The target was a cyanobacterial cytotoxic translational repressor of a toxin-antitoxin stability system.

Target sequence: MILEARYSRSFLLDLRQLDRASFERVYEFVFFKFMQIERIQELPELHQLGAHPIFYRFRLDNYLVAIQVIGHFVKFLRILPLPDLNEP

Starting nanobody, numbered sequentially like the target: QVKLEESGGGLVQAGGSLRLSCAASGSIFSISVLGWFRQAPGKEREFVADILWENDSTYYADSVKGRFTIYRDNYKNTVYLQMNSLKPEDTAVYYCNAFVVDRLKDYWGQGTQVTVSS

The predicted pose of the binder on its target:
């Protein structure tokens, strides 16, 4: 089963705020390498966000990426800096 | 800052119905998802149901699917949990929770007791 990516407006704005090198790495993963992932458990350092079982974050380069997962749909929500998250 | 106030709990016989209410106030525009959790004595808090703020999509725990219905009143920023065909194992304190993804923060209500007698 192939995951189907969606992108929020907030995610696209966060993406535009990255420096050039970070933008190129995050863009390549989110729009190209992500298409090769079959399950969200393949994402590096995946952790549930909050109490509801639909929001997660994973590690990408020097950032954490917040996603919403419902069925096979994955909606990219935010790009967050690493130091703001001290939990596993 | 989101504040949540639950109401509607009580004592009911098995097979009966109750409707829980969760009224949200404060920075309610920032809510990503709002829903219900429950905790029975000596057990861990468990997910019951939730509703996405942006499009009213719903999700249910398997143990309540087909018996409970979550829905939202957009005018009052209130989320309801209609609980039908109640069983003694549904006895718990029910908590409302809102999650704000932009701040990575949960907000919890104080809880409302639901007791289902046999």
């Amino acid at each position: 089963m192939i995951l189907e990516a969606r992108y929020s407006r907030s995610f696209l704005l966060d993406l535009r705020q990255l420096d050039r090198a970070s933008f190129e790495r995050v863009y390549e993963f989110v729009f190209f390498k992500f298409m090769q992932i079959e399950r969200i458990q393949e994402l590096p350092e995946l952790h549930q966000l909050g109490a509801h079982p639909i929001f997660y974050r994973f590690r990408l380069d020097n950032y954490l990426v917040a996603i919403q997962v419902i069925g096979h749909f994955v909606k990219f929500l935010r790009i967050l800096p690493l130091p703001d998250l001290n939990e596993p | 800052q989101v504040k949540l106030e639950e109401s509607g709990g009580g004592l009911v016989q098995a097979g009966g119905s109750l409707r829980l209410s969760c009224a949200a106030s404060g920075s309610i525009f920032s809510i990503s998802v709002l829903g219900w959790f429950r905790q029975a004595p000596g057990k861990e808090r468990e997910f019951v149901a939730d509703i996405l703020w942006e499009n009213d999509s719903t999700y249910y725990a398997d143990s309540v699917k087909g018996r409970f219905t979550i829905y939202r009143d957009n005018y009052k920023n209130t989320v309801y949990l209609q609980m039908n065909s109640l069983k003694p194992e549904d006895t718990a304190v029910y908590y409302c929770n809102a999650f704000v993804v932009d701040r990575l923060k949960d907000y919890w209500g104080q809880g409302t007791q639901v007791t289902v007698s046999s």

All structures and effects on binding described here came from computational prediction, not from laboratory measurement.

The first design carried p.Asp106Ser in the binder's CDR3, where the aspartate had rested against target Gly50. Against the running best, then the starting nanobody, it was predicted to be a poorer binder. The complex could not be placed reliably, so the serine's contacts were unknown. The loss of the carboxylate may have mattered.

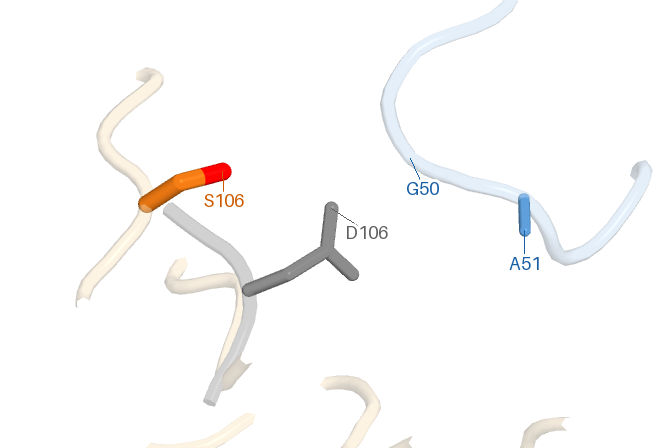
Close-up of p.Asp106Ser with target Gly50 and Ala51, showing the old side chain in gray, the new one in orange and target residues in blue. Each close-up shows one of several predicted models, with close polar atoms joined by dashes; a bond that most other predictions lack is treated as absent in the text.

The next design combined p.Gly35Leu + p.Asp102Glu. Gly35 in CDR1 had made no consistent contact with the target, while Asp102 in CDR3 had formed a salt bridge with target Arg78. The bottom line was poorer predicted binding. No dependable pose emerged, and crowding by the leucine could not be distinguished from a poor fit of the longer acid.

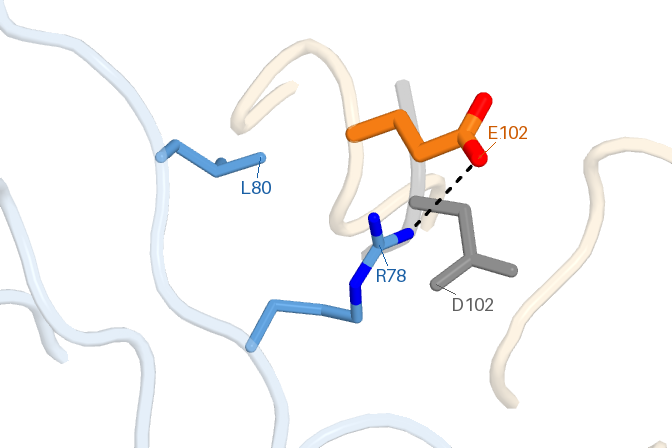
Close-up of p.Asp102Glu with target Arg78 and Leu80.

The replacement p.Leu34Pro altered a CDR1 residue that had no lasting hold on the target. When it was modeled, the complex was destabilized, and the binding geometry became uncertain. This position usually faces the nanobody's core, so proline, which restricts the backbone and lacks an amide hydrogen, may have disturbed the support for neighboring contact residues.

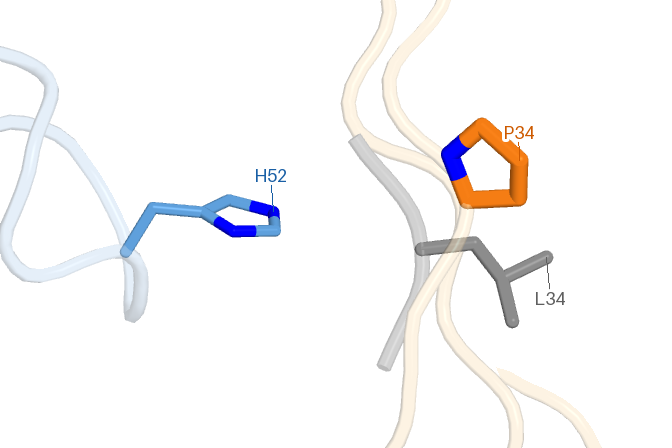
Close-up of p.Leu34Pro with target His52.

In CDR3, p.Leu104His changed a side chain that had lain against target Leu49 and Leu80. Per the model, it probably enhanced recognition of the target. The histidine touched the same two leucines, so its contacts did not explain the gain. This design became the running best.

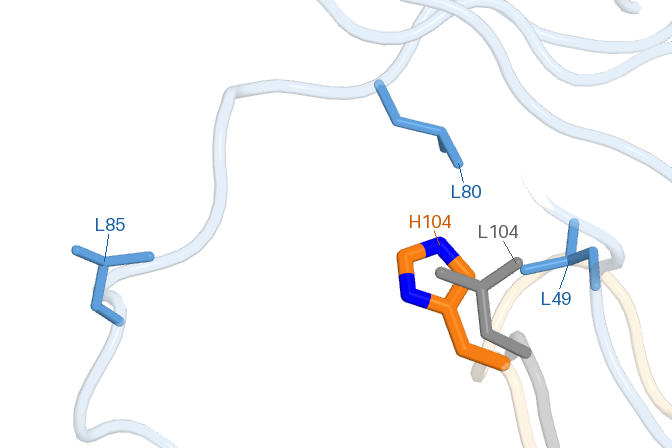
Close-up of p.Leu104His with target Leu49, Leu80 and Leu85.

Next came p.Asp106Lys. In the running best, Asp106 touched target Gly50 and Ala51 and made a hydrogen bond to the Ala51 backbone. The replacement was predicted to leave the nanobody a much poorer binder, with no trustworthy pose. Lysine reverses the charge and cannot accept a hydrogen bond as a carboxylate does, which probably made it a poor partner for this target loop.

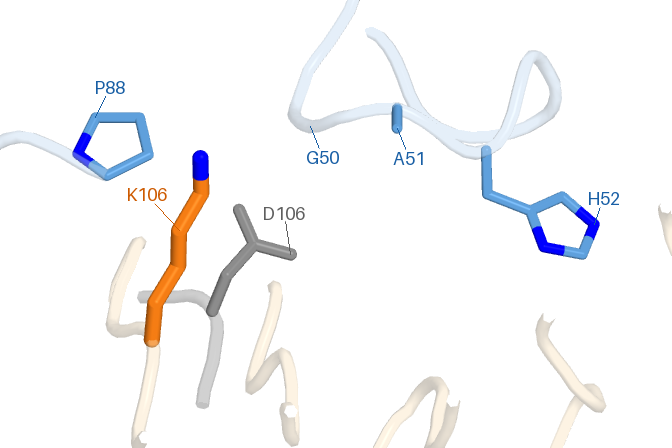
Close-up of p.Asp106Lys with target Gly50, Ala51, His52 and Pro88.

The replacement p.Asp106Gly removed the same side chain from its place beside target Gly50 and Ala51. The predicted result was much poorer binding, again without a reliable arrangement of the two chains. Since serine, lysine and glycine had all fallen short, the likeliest common cause was the loss of the aspartate's own interactions with the loop.

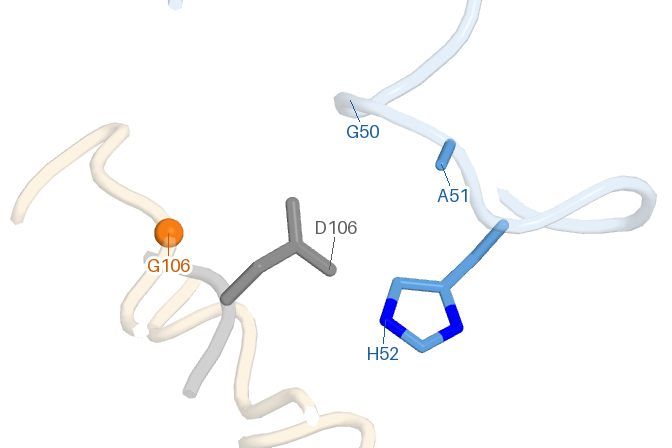
Close-up of p.Asp106Gly with target Gly50, Ala51 and His52.

With p.Phe99Leu, the change fell on a CDR3 ring that had contacted target Leu49, Gly50 and Phe55. When it was modeled, the complex was stabilized. Leucine kept Leu49 and Phe55 and exchanged Gly50 for His52. Elsewhere, binder Glu54 traded its salt bridge with target Lys75 for hydrogen bonds to Ser10 and the Arg9 backbone. Binder Val101 gained target Leu49, and binder His104 lost target Leu80. The smaller, branched side chain apparently let the nanobody settle differently. The running best now carried Leu99 and His104.

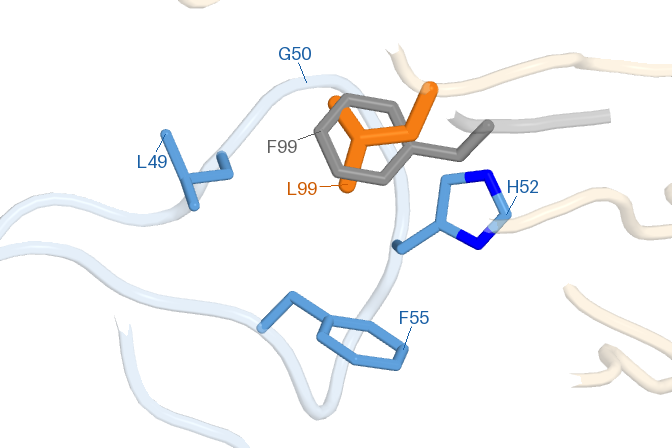
Close-up of p.Phe99Leu with target Leu49, Gly50, His52 and Phe55.

The following design paired p.Val33Ser + p.Asp106Ser. Val33 in CDR1 had touched target His52 and Phe55, and Asp106 had met target Gly50 and hydrogen-bonded to the Ala51 backbone. Per the model, the pair probably impaired recognition. Ser33 retained only Phe55, while Ser106 merely grazed Gly50 and lacked the hydrogen bond. The serine at 106 had already been unfavorable alone, so the cost of losing the valine's nonpolar surface remained unclear.

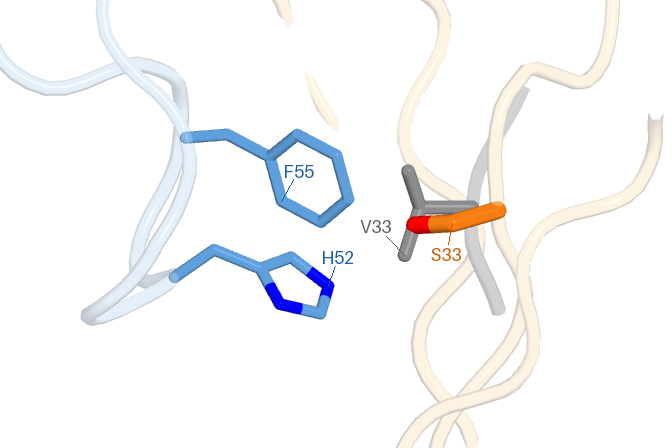
Close-up of p.Val33Ser with target His52 and Phe55.

In CDR2, p.Leu52Tyr enlarged a side chain that had leaned on target Phe55. Against the running best, it was predicted to leave binding about the same. Tyrosine kept Phe55 and also reached target Leu77, and binder Asn97 met target His52, but binder Glu54 lost its bond to the target's Arg9 backbone. The site seemed to have room for a ring without rewarding it, and Leu52 was retained.

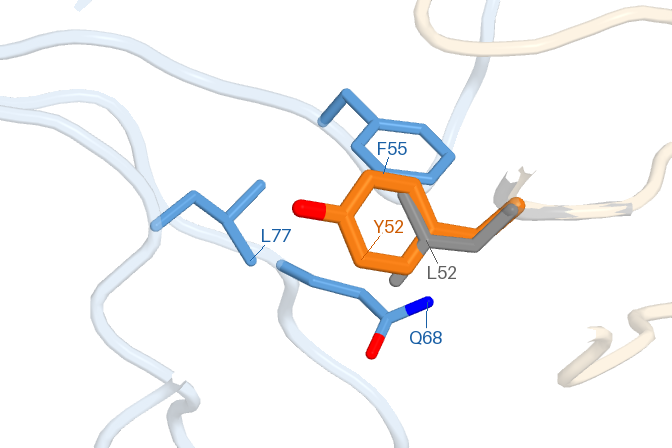
Close-up of p.Leu52Tyr with target Phe55, Gln68 and Leu77.

The replacement p.Asp50Glu lengthened a CDR2 acid that had both nestled against target His52 and hydrogen-bonded to it. The bottom line from the model was poorer binding. Glutamate preserved the hydrogen bond but lay against target Phe55 instead. Although binder Asn97 gained contact with His52, binder Glu54 lost the target's Arg9 backbone and binder Asp102 lost target Leu80. The extra methylene probably spoiled a close fit around the histidine.

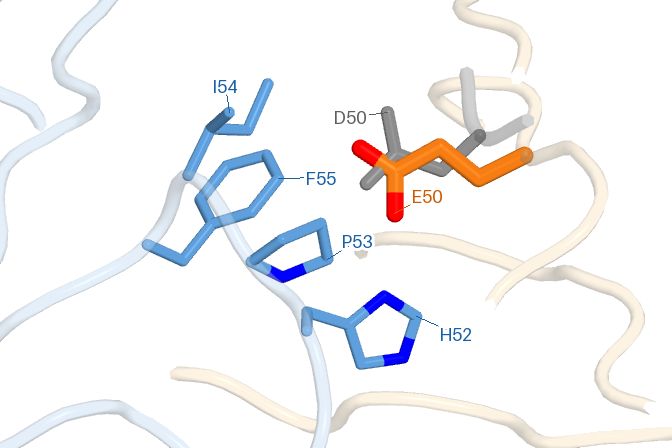
Close-up of p.Asp50Glu with target His52, Pro53, Ile54 and Phe55.

The next design joined p.Asn55Asp + p.His104Leu. Asn55 in CDR2 had only brushed target Lys75, and His104 by then lay against target Arg57 and Leu64. When the pair was modeled, the complex was greatly stabilized. Asp55 formed a salt bridge with Lys75, and the restored Leu104 contacted target Leu49. Binder Asn97 gained target His52, while binder Val101 and Asp102 lost target Leu49 and Leu80, respectively.

Supplying an acid to the lysine that Glu54 had left was a plausible benefit, as was pairing two leucines, but neither replacement was tried alone in this background. The design became the running best, carrying Asp55 and Leu99 with the original Leu104.

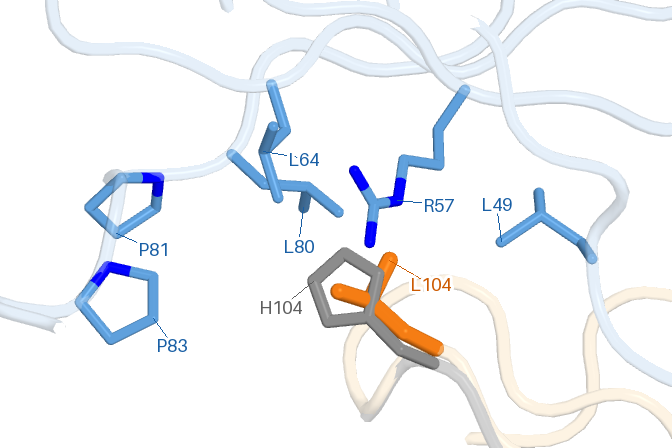
Close-up of p.His104Leu with target Leu49, Arg57, Leu64, Leu80, Pro81 and Pro83.

Two CDR3 residues then changed in p.Leu99Phe + p.Asp106Glu. Leu99 had touched target Leu49, His52 and Phe55, and Asp106 had held target Gly50 and the Ala51 backbone. Per the model, the combination probably impaired recognition severely. Phe99 touched only Leu49 and Gly50, while Glu106 kept the backbone hydrogen bond but lost Gly50. Binder Glu54 swung from target Ser10 back to Lys75, and binder Asp55 lost its salt bridge. The larger side chains may have shifted the whole interface, though this design could not apportion the effect.

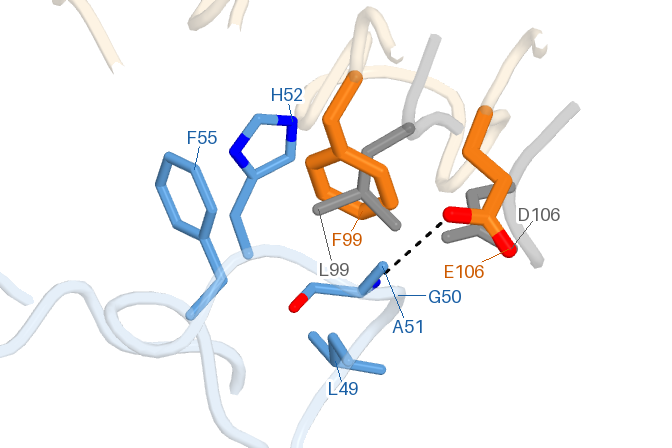
Close-up of p.Leu99Phe + p.Asp106Glu with target Leu49, Gly50, Ala51, His52 and Phe55.

The replacement p.Leu99Met put an unbranched chain where leucine had met target Leu49, His52 and Phe55. Against the running best, it was predicted to make a far poorer binder. Methionine kept Leu49 and Phe55 but, like phenylalanine, missed His52. Hydrophobicity alone was apparently not enough, and leucine's shape probably mattered, although one lost contact was a thin explanation for so large a drop.

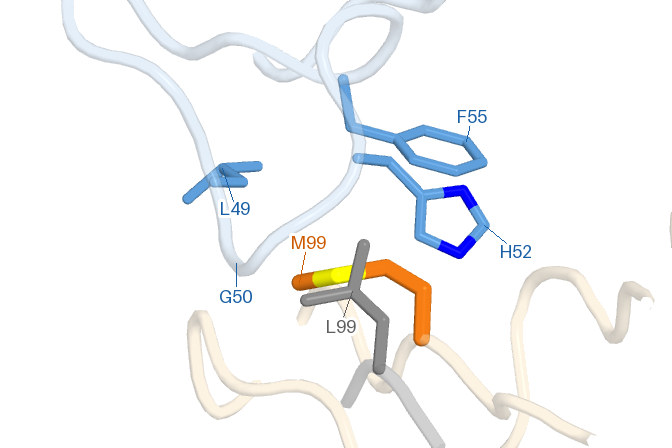
Close-up of p.Leu99Met with target Leu49, Gly50, His52 and Phe55.

With p.Asp50Trp, an indole replaced the acid that had touched and hydrogen-bonded to target His52. The bottom line was much poorer predicted binding. Tryptophan abandoned His52 and lay against target Ile54, which binder Tyr59 no longer reached. Together with the glutamate result, this suggested that the position needed both a short side chain and a hydrogen-bonding partner for the histidine.

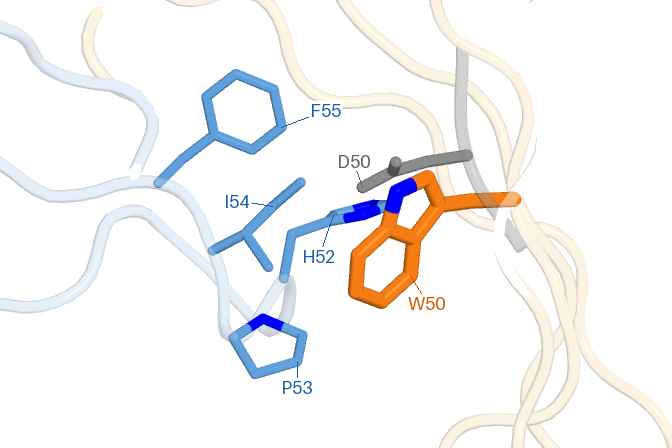
Close-up of p.Asp50Trp with target His52, Pro53, Ile54 and Phe55.

In CDR2, p.Glu54Ser shortened a residue that had hydrogen-bonded to both the side chain and backbone of target Ser10. When it was modeled, the complex was strongly destabilized. The serine made no persistent target contact, and binder Asn97 lost target His52, although binder Leu104 gained target Leu80. Serine was probably too short to reach the helix bearing Ser10.

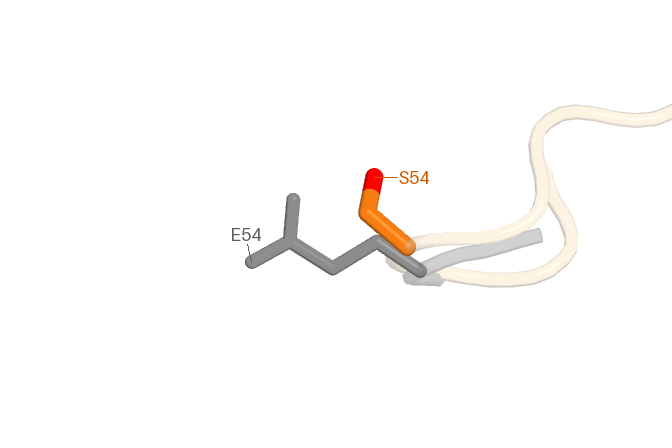
Close-up of p.Glu54Ser, with the old binder laid onto the new pose and no target residue near enough to be drawn.

The replacement p.Leu99Phe was then made alone, at the leucine that contacted target Leu49, His52 and Phe55. Per the model, it probably weakened recognition greatly. The ring touched Leu49, Gly50 and Phe55 but not His52. Binder Leu52 lost target Phe55, and binder Glu54 again left target Ser10 for Lys75. Phenylalanine was thus enough for a large predicted loss without Glu106, probably because its bulk kept CDR2 from seating as it did with leucine.

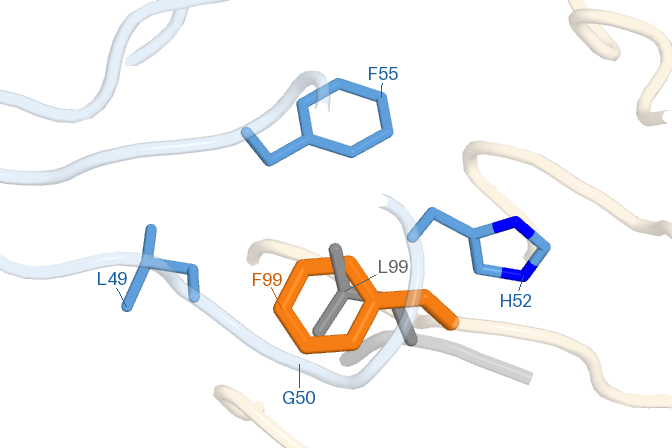
Close-up of p.Leu99Phe with target Leu49, Gly50, His52 and Phe55.

The best design overall differed from the start by p.Asn55Asp + p.Phe99Leu. It had a confidently modeled interface and was predicted to bind far better than the starting nanobody.

Final sequence: QVKLEESGGGLVQAGGSLRLSCAASGSIFSISVLGWFRQAPGKEREFVADILWEDDSTYYADSVKGRFTIYRDNYKNTVYLQMNSLKPEDTAVYYCNALVVDRLKDYWGQGTQVTVSS

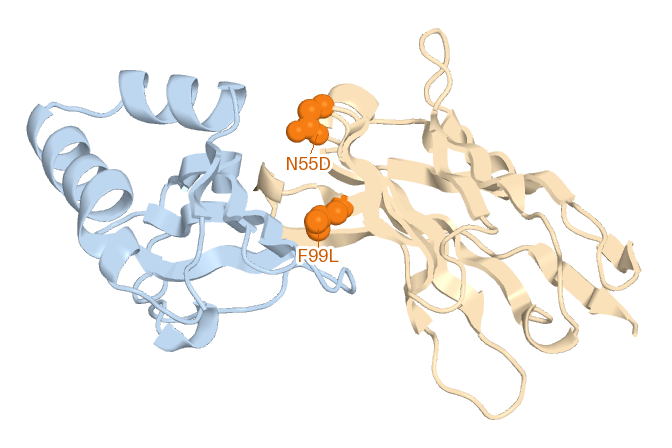
The whole final complex, with the target in pale blue, the binder in pale orange and the side chains that differ from the start as orange spheres.

Taken together, the predictions favored a close fit around the target's Leu49 to Phe55 segment. Binder position 99 was best served by leucine, which met Leu49, His52 and Phe55 at once. Short aspartates were preferred at binder position 50, facing target His52, and at 106, facing target Gly50 and the Ala51 backbone. Binder Val33 and Leu52 covered target Phe55, with tyrosine tolerated at 52, while the preference for leucine or histidine at 104 remained unsettled. Binder Phe37, Phe47, Tyr59, Asn97 and Trp108 also lined this segment but were never varied.

Around that center, the favored design placed acids at polar target sites: binder Glu54 reached Ser10, Asp55 paired with Lys75, and Asp102 paired with Arg78. Of these, only Glu54 was probed by a single replacement. The predictions argued against phenylalanine or methionine at binder position 99, larger side chains at 50, serine at 54, proline at 34 and removing the acid at 106.